Recognition of GroES by an antibody Fv

The antibody covered a surface of GroES, the bacterial co-chaperonin, where strands and loops placed many charged side chains beside a nonpolar patch and an exposed tyrosine. Nothing was measured in a laboratory: the structures were modelled, and every outcome was a computed judgement of the interface.

GroES: MKLRPLGDRVVIKRVEAEETTKGGIILTASAKEKPQMAEVIAAGPGGVIDGHEVKMELKVGDKVLFSKYSGNEIKFEGEEFIILSQREILAVVEK

Starting Fv: VH: EVQLVESGGGLVQPGGSLRLSCAASGFDISSIEIHWVRQAPGKGLEWVAATQVFFDITTYADSVKGRFTISADTSKNTAYLQMNSLRAEDTAVYYCARERLTTASGLAYWGQGTLVTVSS VL: DIQMTQSPSSLSASVGDRVTITCRASQSIKIFLAWYQQKPGKAPKLLIYSASNLQSGVPSRFSGSRSGTDFTLTISSLQPEDFATYYCQQDYPGGTFGQGTKVEIK

The predicted pose of the binder on its target:
Amino acid sequence: MKLRPLGDRVVIKRVEAEETTKGGIILTASAKEKPQMAEVIAAGPGGVIDGHEVKMELKVGDKVLFSKYSGNEIKFEGEEFIILSQREILAVVEK
Amino acid sequence: EVQLVESGGGLVQPGGSLRLSCAASGFDISSIEIHWVRQAPGKGLEWVAATQVFFDITTYADSVKGRFTISADTSKNTAYLQMNSLRAEDTAVYYCARERLTTASGLAYWGQGTLVTVSS
Amino acid sequence: DIQMTQSPSSLSASVGDRVTITCRASQSIKIFLAWYQQKPGKAPKLLIYSASNLQSGVPSRFSGSRSGTDFTLTISSLQPEDFATYYCQQDYPGGTFGQGTKVEIK
Repeated sequence: MKLRPLGDRVVIKRVEAEETTKGGIILTASAKEKPQMAEVIAAGPGGVIDGHEVKMELKVGDKVLFSKYSGNEIKFEGEEFIILSQREILAVVEK
Repeated sequence: EVQLVESGGGLVQPGGSLRLSCAASGFDISSIEIHWVRQAPGKGLEWVAATQVFFDITTYADSVKGRFTISADTSKNTAYLQMNSLRAEDTAVYYCARERLTTASGLAYWGQGTLVTVSS
Repeated sequence: DIQMTQSPSSLSASVGDRVTITCRASQSIKIFLAWYQQKPGKAPKLLIYSASNLQSGVPSRFSGSRSGTDFTLTISSLQPEDFATYYCQQDYPGGTFGQGTKVEIK
């Protein structure tokens, strides 16, 4: 059983950053934003949100950057996840 | 298994310098926040500094800003605390600690600590 | 720095008692608060993360709760091994500790 996010939400799980991606990411982040690496576990379908069409651009398996303090922490069946809006994702890490 | 081992503590005179090491095993220090926390003899815990190594983000307690520098060498999987202009009130056991991986709160792993004594 | 005011500074209790320790943050820290146990000569041990979640391997008699900027650690039935000093810590952003609560068994 797994979580199915609605709208523009995604379910993510923090992951260790791989050494091979270390040198390709440069951020001017403040201590308050504290970016973190995560993997997308599930993605909502998008749709009309607040009167606007929102395309879900994230897909399962994407590696993403997000702010440490964003989203909602969820414990589900003994595992920990974060649910947040696509808008709270800072970037997708591409190869 | 996750382990953290501090080293480099010792006796130093006021105004002196000392570098502490935190050797990590069982995880890559580049992927997660590493913290330094100290405890003066008979006193409570005091947070000192943190680094998020991958993004090169560092933060410091006001009591050590300008005197202490946290850094890491990912090729050695080791974090460092460079302590300059040491004062008697810096005397403490210094712990390195690692945050939880899956959520943003809590220091789940701690080393055994290394004693720094600042005395004439 | 965010101030964490922890109370009481010490307490004495008997085995089996319910013990409550509180921390108040000087400003909002949302849920980003942890509780630690420390025994003499040992490194701290994480008990509660994100205000209310029990860390793996920690006995279920420990619990945490939040009301605004007020946070509570509860030990539902004090055991002899719970004789220790307890600390709260904020991580929004961080890591200021409370001054600690020493729990002594009568």

Numbering runs sequentially along each chain. Antibody residues are marked heavy-chain or light-chain, and all others belong to GroES. The starting Fv served as the first lead.

The first design carried light-chain p.Phe32Tyr, at a ring that rested against Tyr69 of GroES. It was predicted to bind about as well as the start and was not kept. The tyrosine made the same contact, with no evident partner for its hydroxyl.

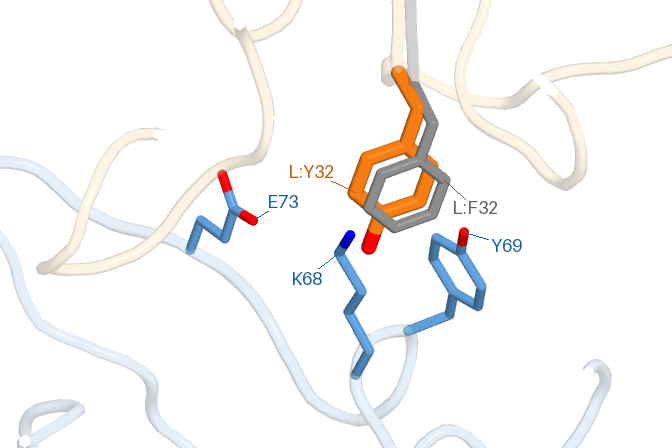
Light-chain p.Phe32Tyr near GroES Lys68, Tyr69 and Glu73, with the old side chain gray, the new one orange and the target blue. Only one of the repeated predictions is pictured each time, with dashes for its possible hydrogen bonds; the text goes by what most predictions agree on, which may be fewer bonds.

Heavy-chain p.Ser31Val/p.Phe55Met/p.Thr103Asn came with light-chain p.Ser50Arg. The old residues had met, respectively, Glu16 and Ala17; Leu27, Pro35 and Leu65; Glu73 and Glu80; and Glu73. Predicted binding was essentially unchanged, and the lead stood. The pose shifted: heavy-chain Val31 and light-chain Arg50 formed hydrogen bonds to Arg14 and Lys68, while heavy-chain Met55 exchanged Leu65 for Ile25 and contacts with Glu80 were lost. Gains may have offset losses.

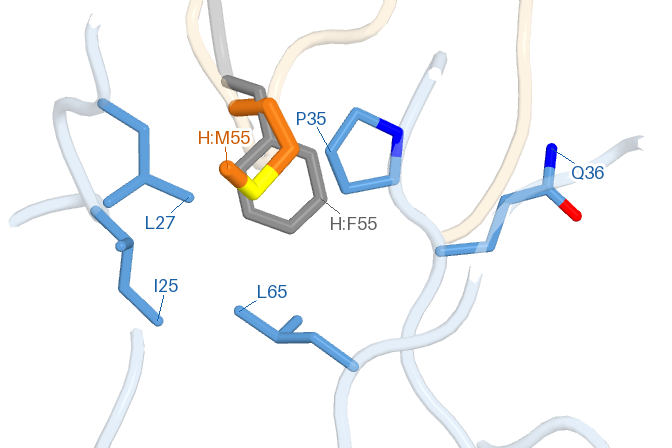
Heavy-chain p.Phe55Met with GroES Ile25, Leu27, Pro35 and Leu65.

Heavy-chain p.Phe54Tyr altered a CDR-H2 ring lying among Ala17, Thr21, Lys22, Ile25 and Met37. It was expected neither to help nor to hurt, and was set aside. A hydrogen bond to Thr21 appeared but the Lys22 contact went, perhaps an even trade.

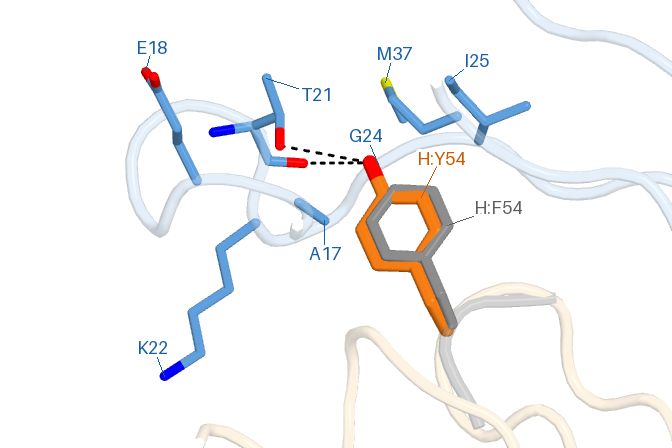
Heavy-chain p.Phe54Tyr with GroES Ala17, Thr21, Lys22, Ile25 and Met37.

Heavy-chain p.Asp28Thr replaced a CDR-H1 carboxylate close to Glu19. This design was predicted to bind better and became the current lead. The threonine only grazed Glu16, so the benefit probably came from relieving repulsion between negative charges.

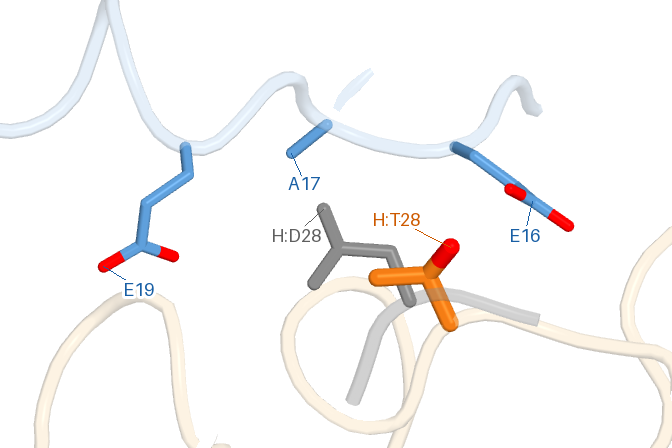
Heavy-chain p.Asp28Thr beside GroES Glu16, Ala17 and Glu19.

Heavy-chain p.Phe54Tyr/p.Leu101Phe was combined with light-chain p.Phe32Tyr. The leucine, in CDR-H3, had touched Glu16 and bonded through its backbone to Arg14; the phenylalanines had occupied the Ala17 and Tyr69 sites. The set was expected to help, and all three were carried forward. Heavy-chain Phe101 kept the backbone bond and spread across Arg14, Val15 and Glu16, while light-chain Tyr32 now hydrogen-bonded to the Tyr69 backbone. Heavy-chain Tyr54 touched less than its predecessor. Broader coverage may have contributed, but the credit could not be divided.

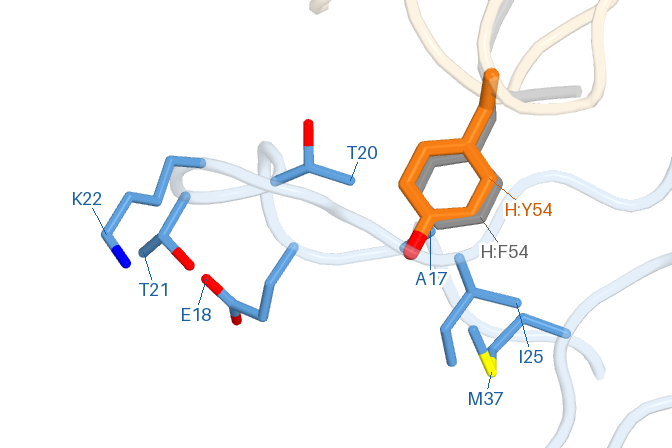
Heavy-chain p.Phe54Tyr with GroES Ala17, Thr21, Lys22 and Met37.

Light-chain p.Tyr32Phe then removed the hydroxyl bonded to the Tyr69 backbone. The reversion was predicted to bind worse, so the tyrosine stayed. Ring contact survived without the hydrogen bond. The hydroxyl apparently mattered once it had a partner, which it had lacked in the first design.

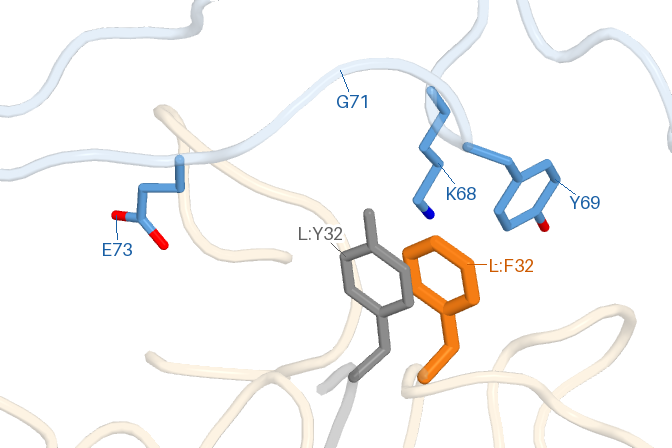
Light-chain p.Tyr32Phe near GroES Lys68, Tyr69, Gly71 and Glu73.

Heavy-chain p.Ser30Ala/p.Glu99Thr/p.Arg100Tyr changed a serine at the fringe of Glu19 and residues salt-bridged to Arg14 and Glu80, respectively. Much worse binding was predicted, and the current lead was retained. The alanine lay against Glu19, but neither new CDR-H3 residue held a lasting contact. Loss of charge pairing was the likeliest cause.

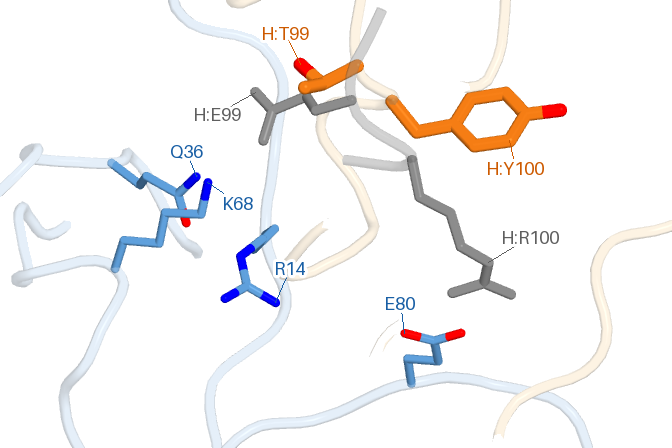
Heavy-chain p.Glu99Thr/p.Arg100Tyr with GroES Arg14, Lys68 and Glu80.

Heavy-chain p.Ile32Ala/p.Arg100Tyr was joined by light-chain p.Lys30Met. The isoleucine had leaned on Glu16, the arginine had paired with Glu80, and the lysine had brushed Tyr69. These substitutions were expected to hurt severely and were dropped. No reliable pose emerged. Replacing the arginine again cast suspicion on it, without isolating its effect.

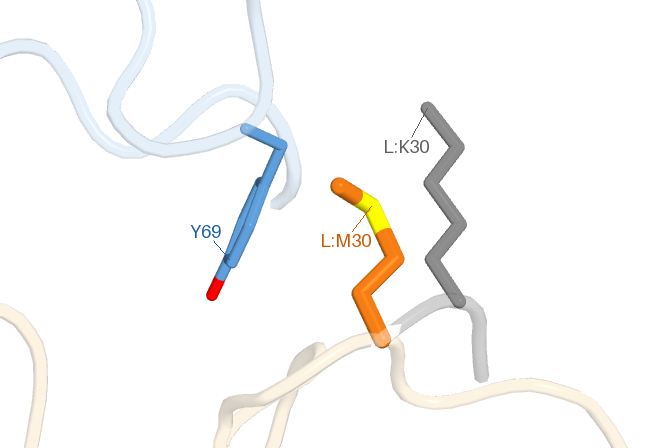
Light-chain p.Lys30Met beside GroES Tyr69.

In heavy-chain p.Ser31Ala/p.Tyr54Trp/p.Ala104Gln, the serine had hydrogen-bonded to Arg14 and Ala17, and the tyrosine had touched Ala17 and Met37. The alanine had sat against Lys68 and Tyr69, its backbone bonded to Glu73. The design was predicted to bind far worse and was discarded. Although the tryptophan added Thr21, the bond to Ala17 vanished and the glutamine retained only Lys68. A missing hydroxyl or added bulk could have been responsible.

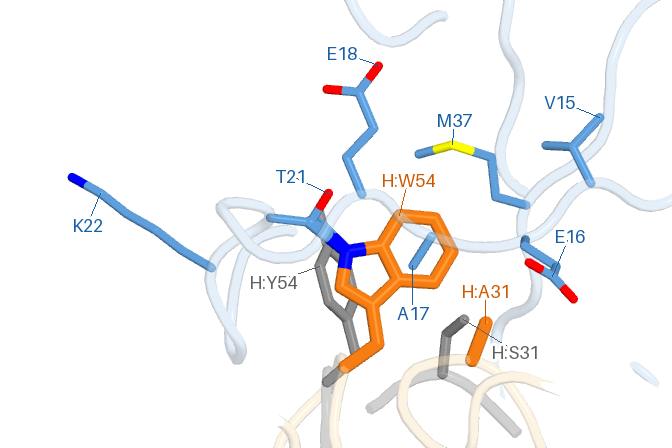
Heavy-chain p.Ser31Ala/p.Tyr54Trp with GroES Glu16, Ala17, Thr21 and Met37.

Heavy-chain p.Thr102Tyr accompanied light-chain p.Asp91Trp/p.Tyr92Pro/p.Pro93Asp. The threonine had hydrogen-bonded to Glu80. In CDR-L3, the aspartate had paired with Lys68 and bonded through its backbone to Tyr69, which the tyrosine touched and the proline skimmed. Predicted to bind better, this design became the current lead. Heavy-chain Tyr102 lay along Lys13 and Arg14. Light-chain Trp91 kept the backbone bond and covered Tyr69, whereas light-chain Pro92 and Asp93 made little or no contact. New aromatic packing, together with a bond from light-chain Lys30 to the Tyr69 backbone, plausibly outweighed the lost polar contacts.

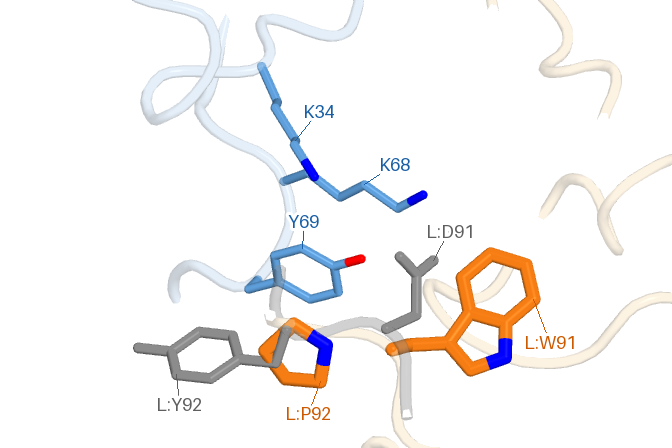
Light-chain p.Asp91Trp/p.Tyr92Pro near GroES Lys34, Lys68 and Tyr69.

Heavy-chain p.Phe55Met, now alone, replaced a ring nestled among Ile25, Leu27, Pro35, Gln36 and Leu65. It was expected to hurt greatly and was not adopted. The methionine kept Pro35 but otherwise turned to Ala17 and Met37. A flexible chain seemed to fill this patch poorly here; its earlier tolerance had come with other substitutions and a shifted pose.

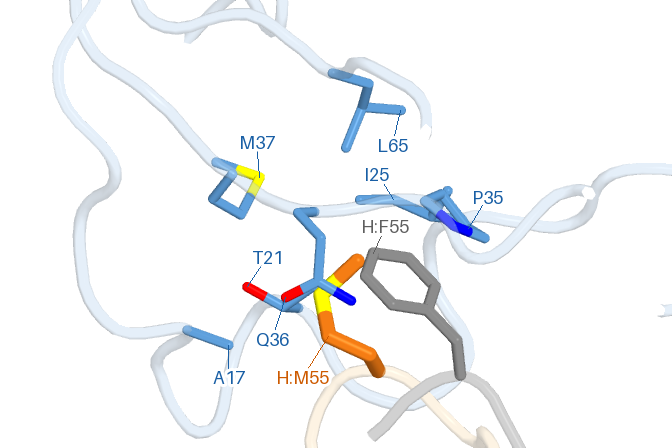
Heavy-chain p.Phe55Met with GroES Ile25, Pro35, Met37 and Leu65.

Heavy-chain p.Thr59Ser removed a methyl group from a residue only just reaching Ala31 and Lys34. The design was predicted to bind much worse, leaving the current lead in place. The serine had no stable contact, and heavy-chain Ile57 lost Lys34, among other changes. These contacts did not readily explain so large an effect.

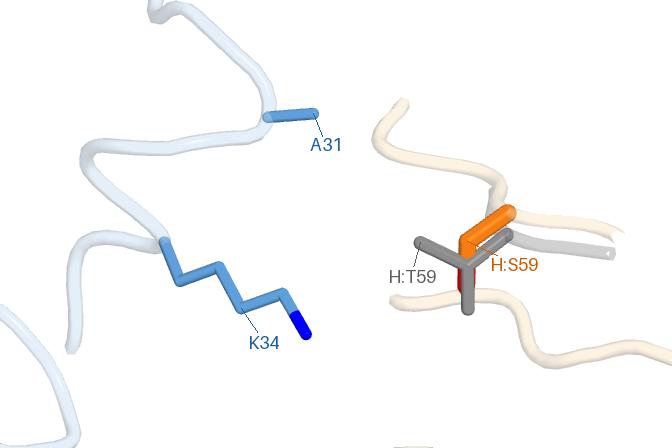
Heavy-chain p.Thr59Ser near GroES Ala31 and Lys34.

Heavy-chain p.Phe101Ile/p.Ala104His and light-chain p.Tyr32Val altered the ring covering Arg14 through Glu16, the alanine against Lys68 and Tyr69, and the tyrosine bonded to Tyr69. Far worse binding was predicted, and none was kept. The isoleucine packed only against Glu16, the histidine lost the backbone bond to Glu73, and the valine could not replace the hydroxyl. Several losses probably accumulated.

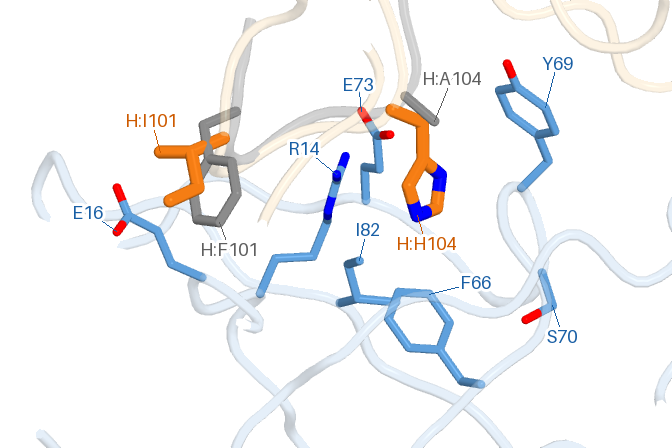
Heavy-chain p.Phe101Ile/p.Ala104His with GroES Arg14, Glu16, Tyr69 and Glu73.

Heavy-chain p.Phe55Tyr/p.Ala104Val changed the ring in the nonpolar patch and the same alanine, while light-chain p.Tyr49Leu removed a framework tyrosine hydrogen-bonded to Lys75 and Glu80. The combination was expected to hurt badly and was rejected. Without a trustworthy pose, a buried hydroxyl, crowding and lost hydrogen bonds all remained possible causes.

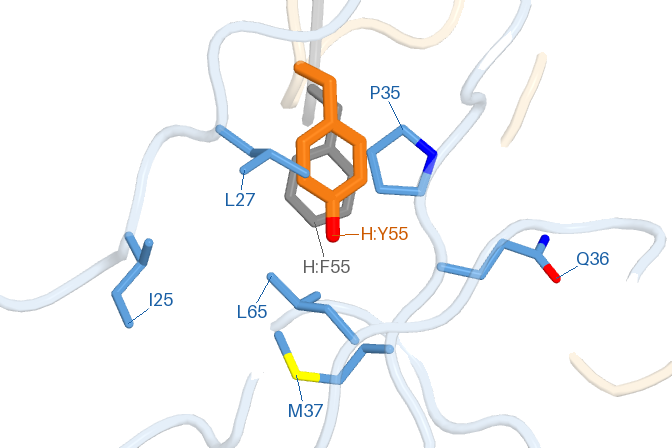
Heavy-chain p.Phe55Tyr with GroES Ile25, Leu27, Pro35 and Leu65.

Heavy-chain p.Tyr54Thr/p.Arg100Lys/p.Phe101Trp came with light-chain p.Pro92Arg. The tyrosine had by now bonded to Glu18, Thr21 and Lys22, the arginine had paired with Glu80, the phenylalanine had covered Arg14 through Glu16, and the proline had lain at the edge of Lys34 and Tyr69. This design was predicted to bind far worse and was not retained. Its placement was too uncertain to identify a cause.

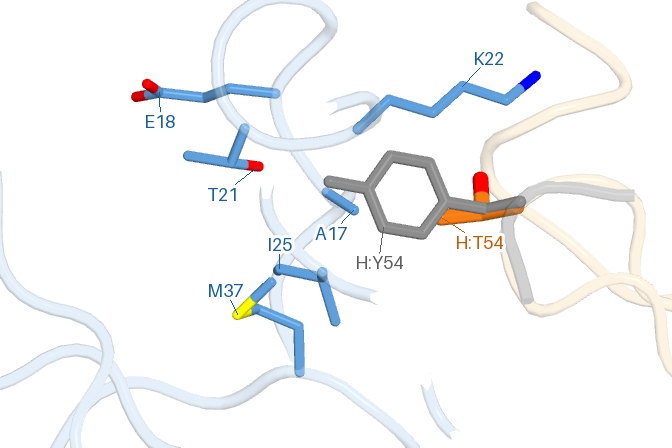
Heavy-chain p.Tyr54Thr laid onto the earlier design's pose, near GroES Ala17, Glu18, Thr21 and Lys22.

The best design therefore carried heavy-chain p.Asp28Thr/p.Phe54Tyr/p.Leu101Phe/p.Thr102Tyr and light-chain p.Phe32Tyr/p.Asp91Trp/p.Tyr92Pro/p.Pro93Asp. It was predicted to bind far better than the start, with a confidently modelled interface.

Final Fv: VH: EVQLVESGGGLVQPGGSLRLSCAASGFTISSIEIHWVRQAPGKGLEWVAATQVYFDITTYADSVKGRFTISADTSKNTAYLQMNSLRAEDTAVYYCARERFYTASGLAYWGQGTLVTVSS VL: DIQMTQSPSSLSASVGDRVTITCRASQSIKIYLAWYQQKPGKAPKLLIYSASNLQSGVPSRFSGSRSGTDFTLTISSLQPEDFATYYCQQWPDGGTFGQGTKVEIK

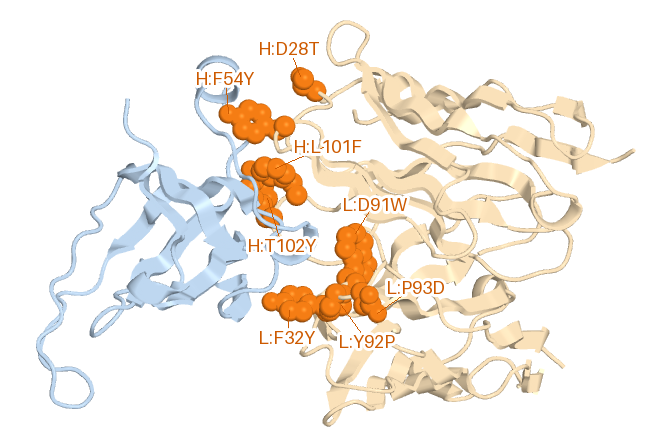
The final complex, with GroES pale blue, the Fv pale orange and side chains differing from the start as orange spheres.

On the evidence of single substitutions, the predictions favored a neutral heavy-chain residue 28 near Glu19, heavy-chain Phe55 in the nonpolar patch, heavy-chain Thr59, and light-chain Tyr32 bonded to the Tyr69 backbone. With support only from combined changes, they favored aromatic rings at heavy-chain 54, 101 and 102 along the Lys13 to Ile25 stretch, and at light-chain 91 against Tyr69. Similar evidence supported keeping heavy-chain Glu99 opposite Arg14 and Lys68, heavy-chain Arg100 and light-chain Tyr49 opposite Glu80, and small heavy-chain Ser31 and Ala104. They disfavored a carboxylate beside Glu19 and, less certainly, breaking the CDR-H3 salt bridges, shrinking the contact rings or enlarging heavy-chain residue 104.